The target was a cytoplasmic chaperone of the TorD family from Alteromonadales.

Target sequence: MKQINNQDMYVAALRVLHNQFYHSPTSARLKELEQSGLLDTWPTLGSARVLNQAIIEISHSLQRDELKEVEMDYYRLFVGPGPVLAYPWGSVYTERENLVCGESTWAFQKFCRAHGVDLQPEQTGPTDHFGLMLAILAALLEQGNDQGINELLQQHLMPWAPRMLELVCQHAATDHYRGFAKLTAQLLDCLVNERALLISQKVLYF

Starting nanobody, numbered sequentially along the chain: QVQLVESGGGLVQAGGSLRLSCAASGSLLSYDSVGWYRQAPGKQRELVAAIINDLFINYADSVKGRFTLSRDNAKNTVYLQMNSLKPEDTAVYYCNVKGTQSYWGQGTQVTVSS

This is the structural model for those sequences.
């Protein structure tokens, strides 16, 4: 059995996943994903069956879907205009009125300052973005900051991330985002399980 | 295939300041991480500060509040302003960029005397 606690493996995967959720797709980025061999070398985290199915889905989308279709799916899922299907901001799930930039957002900013993460909200928009949290997780893993990793997963990410990823799987129009949601869920579950973390229970409002 | 050239290292008394520069041969915007690491004799190389995905700066606990990372994209240069230097900051400082591959500069010595 391959060791699944390899820090470098998680960091590399999280950089790819950050990119998929934080940035709309471009032709250059999709070609790089197809040509780089990244999907062929994806870490064996969690269920091999689920991972293989997700990789097949993404590979099929890269070969069959036009950029515009993947881009439209990104906007439908995460941006708008109109009702967003899988809001990428934690406060939408954890705040009673589905607020962007609520009290949970401020708690996350405080967490970041405590762990040496200097956020630029004017540059990033709402700081509790799923994709941004994946990049911060990768930085904390690379740093070996176990307290920061555990707190991020337990308090700020995992209370709502499984719900967001479920909505992506449910509503994605392309296998591109459906597949990446599955890869992300497997990776996050493996980190939580390896660290024996208890996730804070929160009532979700979305 | 980016080339990284560090400058600004040297000898300084405790409490003093130094500014390190790293000039890159190409755009720094194409990398997931741009910043500085350091290695003291007999120790492992450790993060000092890095700009992550152009979205945030990650500082080591030992330097936050004292060191400031900045970048000039027009000059493809990243800077490390080091204030309130301590003897424990003595190390070789390496410029680093990370993307698909990781690239390192040659290193510049910083020595903080008591």
């Amino acid at each position: 059995m391959k060791q699944i606690n390899n820090q470098d493996m998680y960091v590399a995967a999280l950089r790819v996943l950050h990119n998929q959720f934080y940035h709309s797709p471009t032709s250059a980025r999709l070609k790089e994903l197809e040509q780089s061999g990244l999907l062929d070398t994806w870490p064996t985290l969690g269920s091999a069956r689920v991972l293989n199915q997700a990789i097949i889905e993404i590979s099929h989308s890269l070969q069959r879907d036009e950029l515009k279709e993947v881009e439209m799916d990104y906007y439908r899922l995460f941006v708008g205009p109109g009702p967003v299907l899988a809001y990428p901001w934690g406060s939408v799930y954890t705040e009673r009125e589905n607020l962007v930039c609520g009290e949970s957002t401020w708690a996350f900013q405080k967490f970041c300052r405590a762990h040496g993460v200097d956020l630029q909200p004017e540059q990033t928009g709402p700081t509790d973005h799923f994709g941004l949290m994946l990049a911060i997780l990768a930085a904390l893993l690379e740093q070996g900051n176990d307290q920061g990793i555990n707190e991020l997963l337990q308090q700020h990410l995992m209370p709502w991330a499984p719900r967001m990823l479920e909505l992506v799987c449910q509503h994605a129009a392309t296998d591109h985002y459906r597949g990446f949601a599955k890869l992300t869920a497997q990776l996050l579950d493996c980190l939580v399980n390896e660290r024996a973390l208890l996730i804070s229970q929160k009532v979700l409002y979305f | 295939q980016v080339q990284l050239v560090e400058s600004g290292g040297g000898l300084v008394q405790a409490g003093g300041s130094l500014r390190l520069s790293c000039a890159a041969s190409g755009s720094l915007l194409s990398y997931d991480s741009v910043g500085w690491y350091r290695q003291a004799p007999g120790k492992q190389r450790e993060l000092v500060a890095a700009i992550i995905n152009d979205l945030f700066i990650n500082y080591a606990d030992s330097v936050k509040g004292r060191f400031t990372l900045s970048r000039d994209n027009a000059k493809n240069t990243v800077y490390l302003q080091m204030n309130s230097l301590k003897p424990e900051d003595t190390a070789v400082y390496y410029c680093n960029v990370k993307g698909t591959q990781s690239y390192w500069g040659q290193g510049t010595q910083v020595t903080v005397s008591s």

Every structure and effect described here came from a computed model of the complex, not from measurement.

The first mutant carried S33T, at a CDR1 serine with no stable target contact. It was predicted to bind much more weakly than the starting design. No reliable pose emerged, so contacts could not explain the cost of the added methyl group.

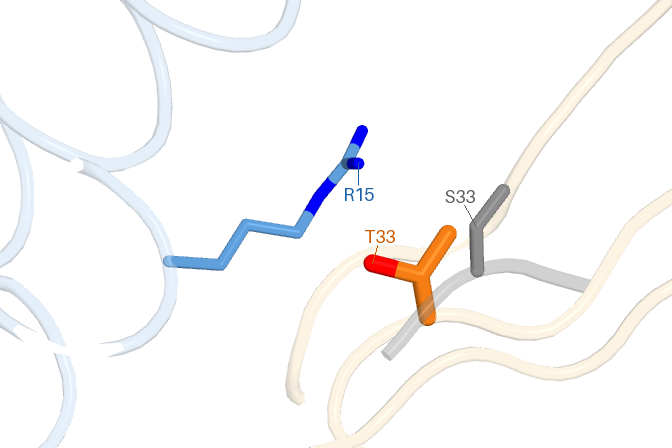
S33T near target Arg15, with the old side chain in gray, the new one in orange and target residues in blue. Throughout, dashed lines are the polar contacts of just the one model drawn; only those that persist from model to model count as bonds in the text.

F56I replaced a CDR2 phenylalanine that lay against target strand residues Val117 and Leu119 and helix residues Leu132, Ala135, Ile136 and Ala139. Predicted binding was far weaker, and the mutant could not be placed with confidence. The smaller isoleucine probably could not cover this broad hydrophobic patch.

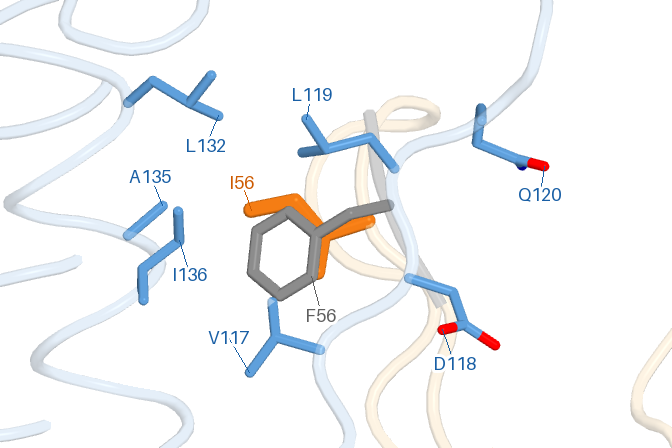
F56I among target Val117, Leu119, Leu132, Ala135 and Ile136.

Y59H changed a CDR2 tyrosine that touched target Asp118 and shared a backbone hydrogen bond with target Gly116. The mutant was predicted to bind about as tightly as the start and was not kept. Histidine preserved the bond and leaned on Gly116 instead, while binder Asp32 gained a salt bridge to target Arg15. One aromatic ring apparently could stand in for another.

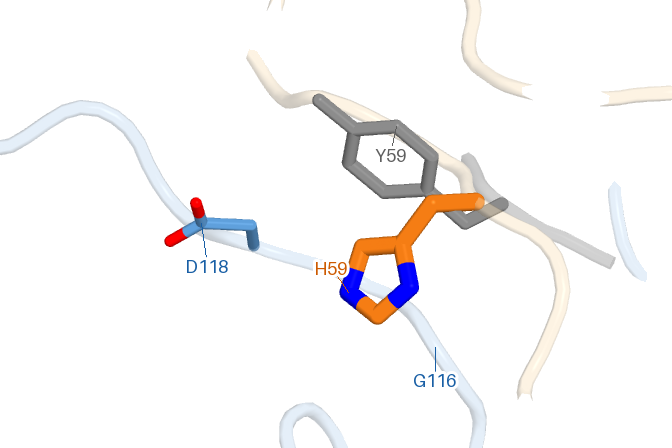
Y59H beside target Gly116 and Asp118.

N58V altered a CDR2 asparagine that only grazed target His115, Gly116, Val117, Ala139 and Gln143. This mutant was predicted to bind much more tightly and became the current lead. Valine settled against Ala139, whose methyl group likely suited a nonpolar neighbour better than an amide. Binder Tyr37 and Asn53 gained hydrogen bonds to target Glu142 and His18, respectively, and binder Leu55 traded target Thr124 for Gln123.

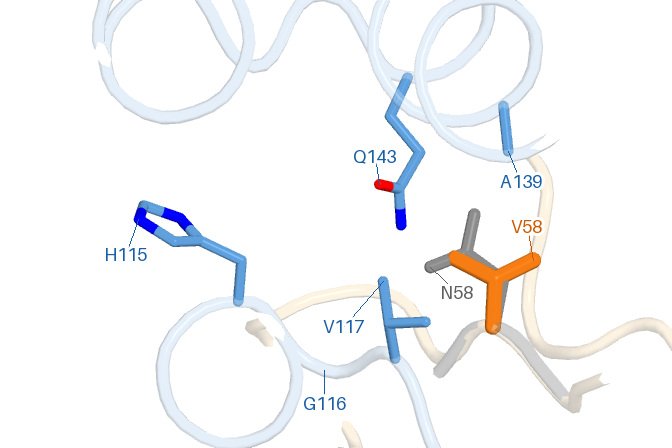
N58V with target His115, Gly116, Val117, Ala139 and Gln143.

S33T was then made on the Val58 lead, where the serine still had no lasting target contact. The mutant was predicted to bind more weakly. Threonine found no partner either, while binder Asn53 stopped packing against target His18 and binder Lys98 moved away from target Arg15. The cost may have been indirect, through a shift in neighbouring loops.

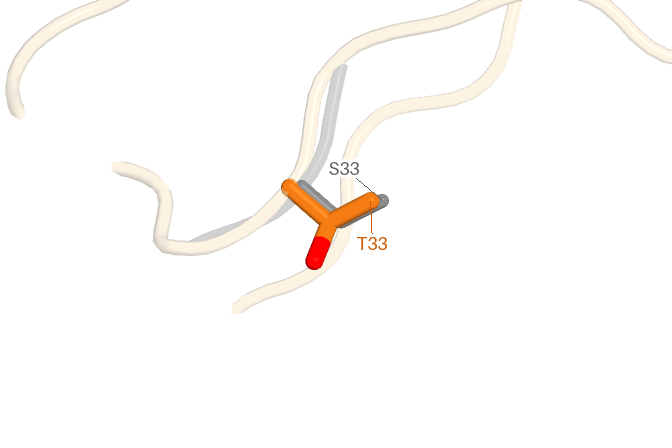
S33T, with no target residue near enough to be drawn.

I57R replaced a CDR2 isoleucine that rested on target Gln120 and made a backbone hydrogen bond with target Asp118. Predicted binding fell far below that of the current lead. Arginine kept the backbone bond but lost the Gln120 contact and formed no salt bridge with Asp118. The branched isoleucine probably packed better and steadied the paired backbones.

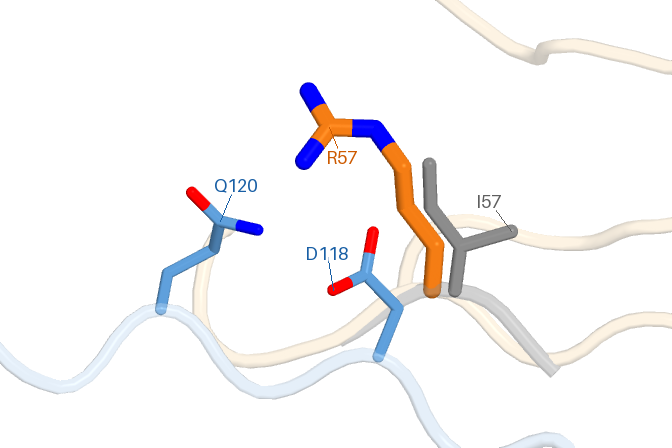
I57R beside target Asp118 and Gln120.

K98G removed a CDR3 side chain that formed a salt bridge with target Glu142 but also lay near the positively charged target Arg15. The mutant was predicted to bind much more weakly. Glycine held no target contact, suggesting that the salt bridge outweighed any repulsion, although a more flexible backbone could also have contributed.

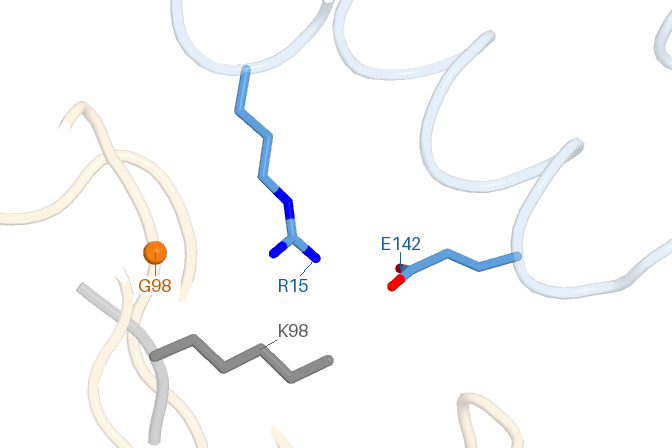
K98G with target Arg15 and Glu142.

L55F enlarged a CDR2 leucine that touched target Tyr22, Gln123 and Leu132 and shared a backbone hydrogen bond with target Gln120. Weaker binding was predicted. Phenylalanine left Tyr22, kept the other contacts and reached target Gly125, Pro126 and Thr127. Binder Asp32 gained contacts with target His18, Asn19 and His23, but binder Phe56 lost target Ala135 and Ala139, and binder Asn53 no longer packed against His18. The bulkier ring seemed to disturb its neighbours' fit.

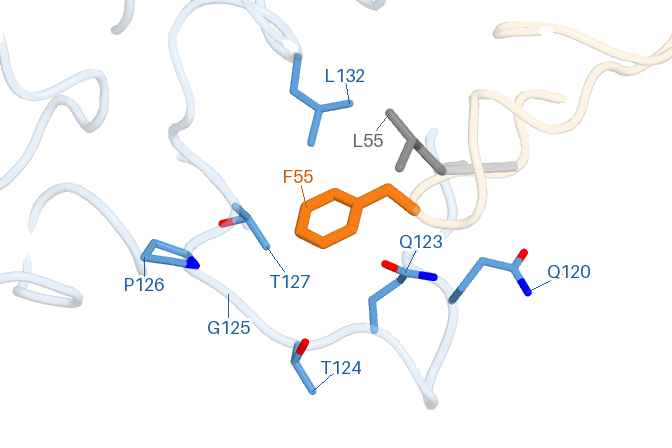
L55F with target Gln120, Gln123 through Thr127, and Leu132.

N53S shortened a CDR2 asparagine that both packed against and hydrogen-bonded to target His18. The mutant was predicted to bind more weakly than the current lead. Serine kept both interactions, so the contacts left the decline unexplained.

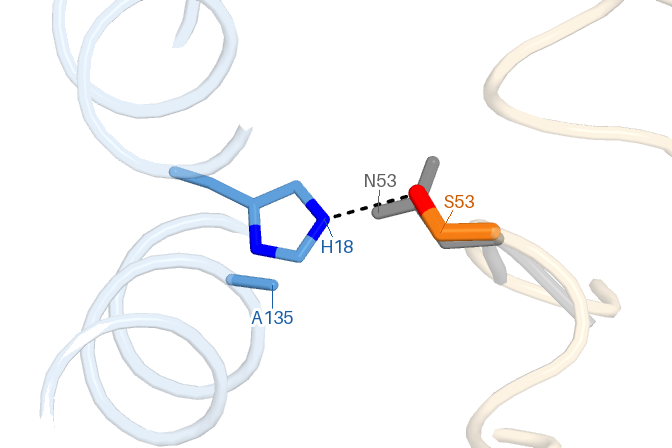
N53S near target His18 and Ala135.

F56I was repeated on the Val58 lead, where phenylalanine covered the same hydrophobic patch as before. Again the mutant was predicted to bind far more weakly. Isoleucine reached target Val117, Leu119, Leu132 and Ile136 but missed Ala135 and Ala139, consistent with its being too small. Binder Lys98 lost its salt bridge and binder Asn53 its packing against target His18. New polar contacts from binder Asp32 to target Asn19, His23 and Arg29 evidently did not compensate.

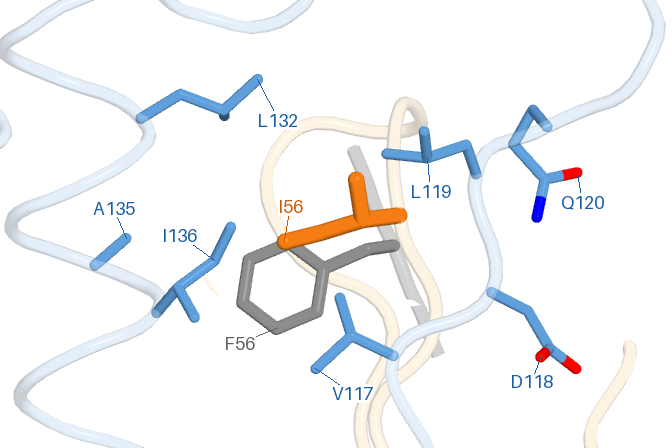
F56I with target Val117 through Gln120, Leu132, Ala135 and Ile136.

N53L put leucine in place of the asparagine that touched and hydrogen-bonded to target His18. Tighter binding was predicted, and the change joined N58V in the current lead. Leucine lay against His18 without the hydrogen bond. Binder Tyr37 also lost its bond to target Glu142, and binder Leu55 its contacts with target Gln120 and Gln123. Taken with the serine result, this suggested that nonpolar surface against the histidine ring mattered more than hydrogen bonding.

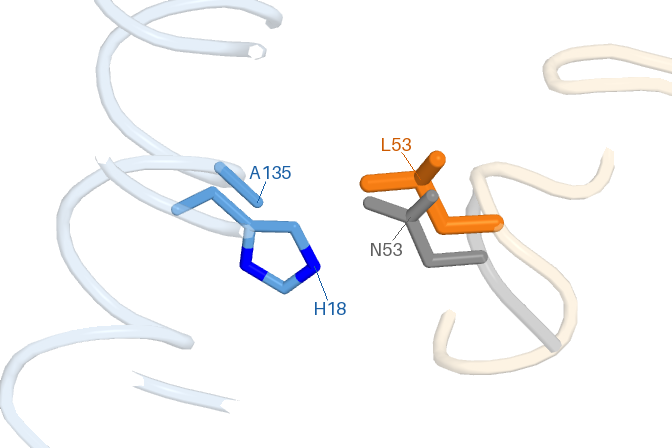
N53L near target His18 and Ala135.

Y59L replaced the tyrosine whose only steady contact in this lead was its backbone hydrogen bond to target Gly116. The mutant was predicted to bind much more weakly and had no dependable pose. A backbone contact alone could not explain this; perhaps the flat ring helped hold this stretch of the nanobody in shape.

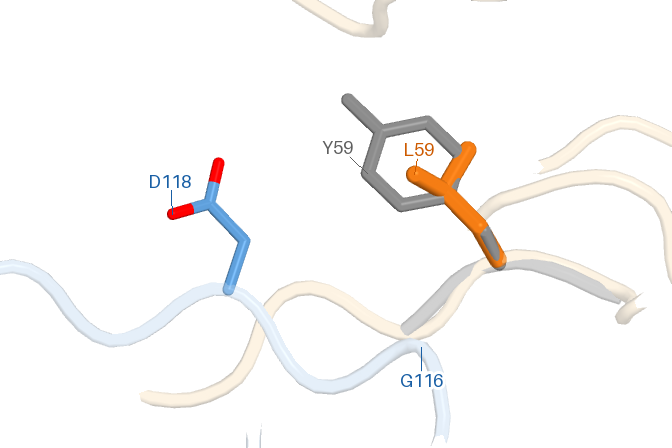
Y59L laid onto the earlier design's pose, beside target Gly116 and Asp118.

F56L placed leucine where phenylalanine spanned the target's hydrophobic strand and helix residues. Much weaker binding was predicted. Leucine retained only target Ala135 and Ile136, although binder Leu53 now touched Ala135 too, and binder Asp54 and Leu55 gained backbone hydrogen bonds to target Gln120. Like isoleucine, leucine appeared to lack the breadth of the aromatic ring.

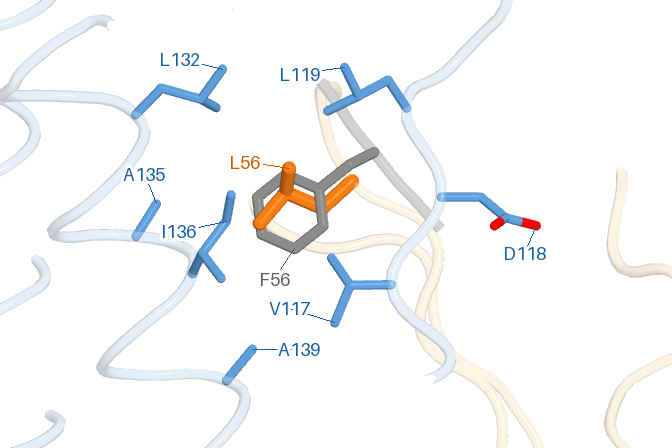
F56L among target Val117, Leu119, Leu132, Ala135, Ile136 and Ala139.

Y59N introduced a small amide at the tyrosine whose backbone paired with target Gly116. This mutant was predicted to bind more weakly. Asparagine kept that pairing and added a side-chain hydrogen bond to the Gly116 backbone, while binder Val58 gained contact with target Gln143. The extra bond may have partly offset the missing ring, since the loss was milder than with leucine.

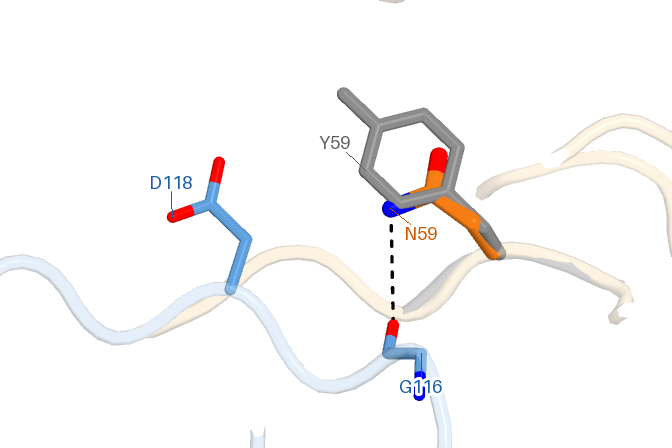
Y59N beside target Gly116 and Asp118.

T100L changed a CDR3 threonine that had no persistent target contact. The mutant was predicted to bind far more weakly than the current lead. Leucine met target Val16, Asn19, Glu32 and Leu33, and the nanobody shifted. Binder Asp32 and Tyr37 gained contacts, but binder Phe56 lost target Ala135 and Ala139, and framework Lys64 lost its hydrogen bond to the backbone of target Ala114. The new patch probably drew the binder away from a better fit.

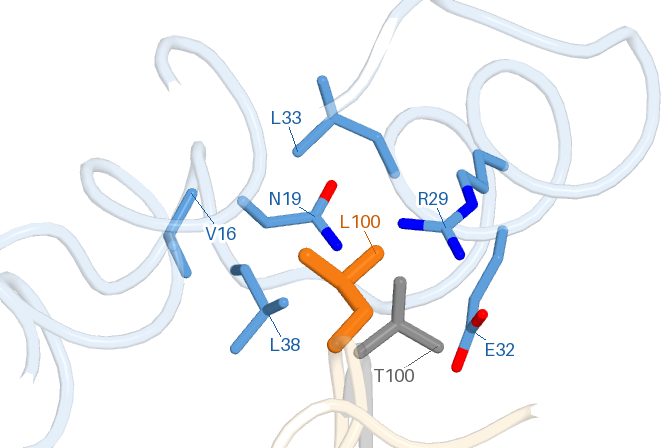
T100L with the old binder laid onto the new pose, near target Val16, Asn19, Arg29, Glu32, Leu33 and Leu38.

V58L lengthened the valine, which in this lead only brushed target Gly116, Val117, Ala139 and Gln143. The mutant was predicted to bind more tightly and became the current lead. Leucine packed against Ala139 and Gln143, and binder Leu55 regained its backbone hydrogen bond with target Gln120. The longer side chain likely filled space that valine had left open.

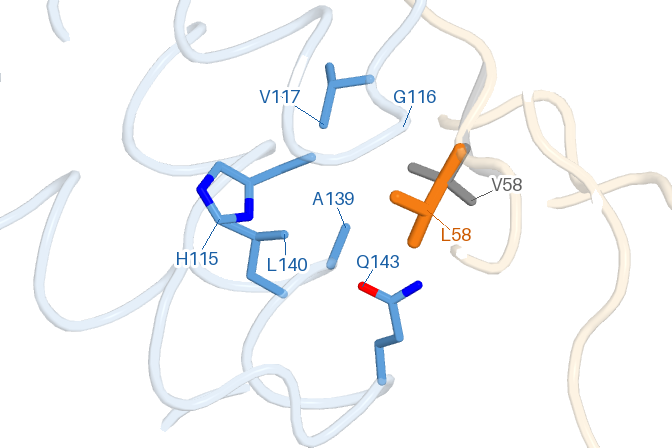
V58L with target His115, Gly116, Val117, Ala139, Leu140 and Gln143.

That mutant was the best design overall. It differed from the start by N53L and N58L, had a confidently modelled interface, and was predicted to bind much more tightly than the starting nanobody.

Final sequence: QVQLVESGGGLVQAGGSLRLSCAASGSLLSYDSVGWYRQAPGKQRELVAAIILDLFILYADSVKGRFTLSRDNAKNTVYLQMNSLKPEDTAVYYCNVKGTQSYWGQGTQVTVSS

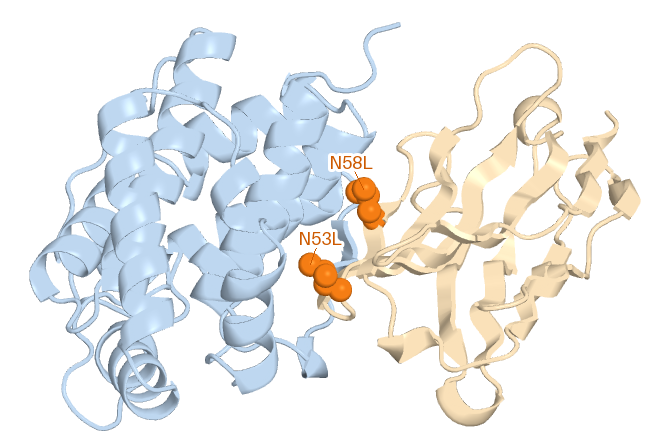
The final complex, with the target in pale blue, the binder in pale orange and the N53L and N58L side chains as orange spheres.

The predictions favored an interface carried by the binder's CDR2. Position 56 needed the broad ring of phenylalanine to span target Val117, Leu119 and the helix face from Leu132 to Ala139. Around it, leucine did best at binder position 53 against target Arg15 and His18, at 55 against target Tyr22 and Leu132, and at 58 against target Ala139 and Gln143. The backbones of binder residues 55, 57 and 59 paired with target Gln120, Asp118 and Gly116, with isoleucine preferred over arginine at 57 and a ring, tyrosine or histidine, preferred at 59. Outside CDR2, binder Lys98 supplied a positive charge for target Glu142, and binder Lys64 bonded to the backbone of target Ala114.

The predictions disfavored aliphatic replacements for binder Phe56, loss of Lys98 or the ring at 59, serine at 53, and extra bulk at 33, 55 or 100. New peripheral contacts did not pay when they came at the expense of the packing around binder Phe56.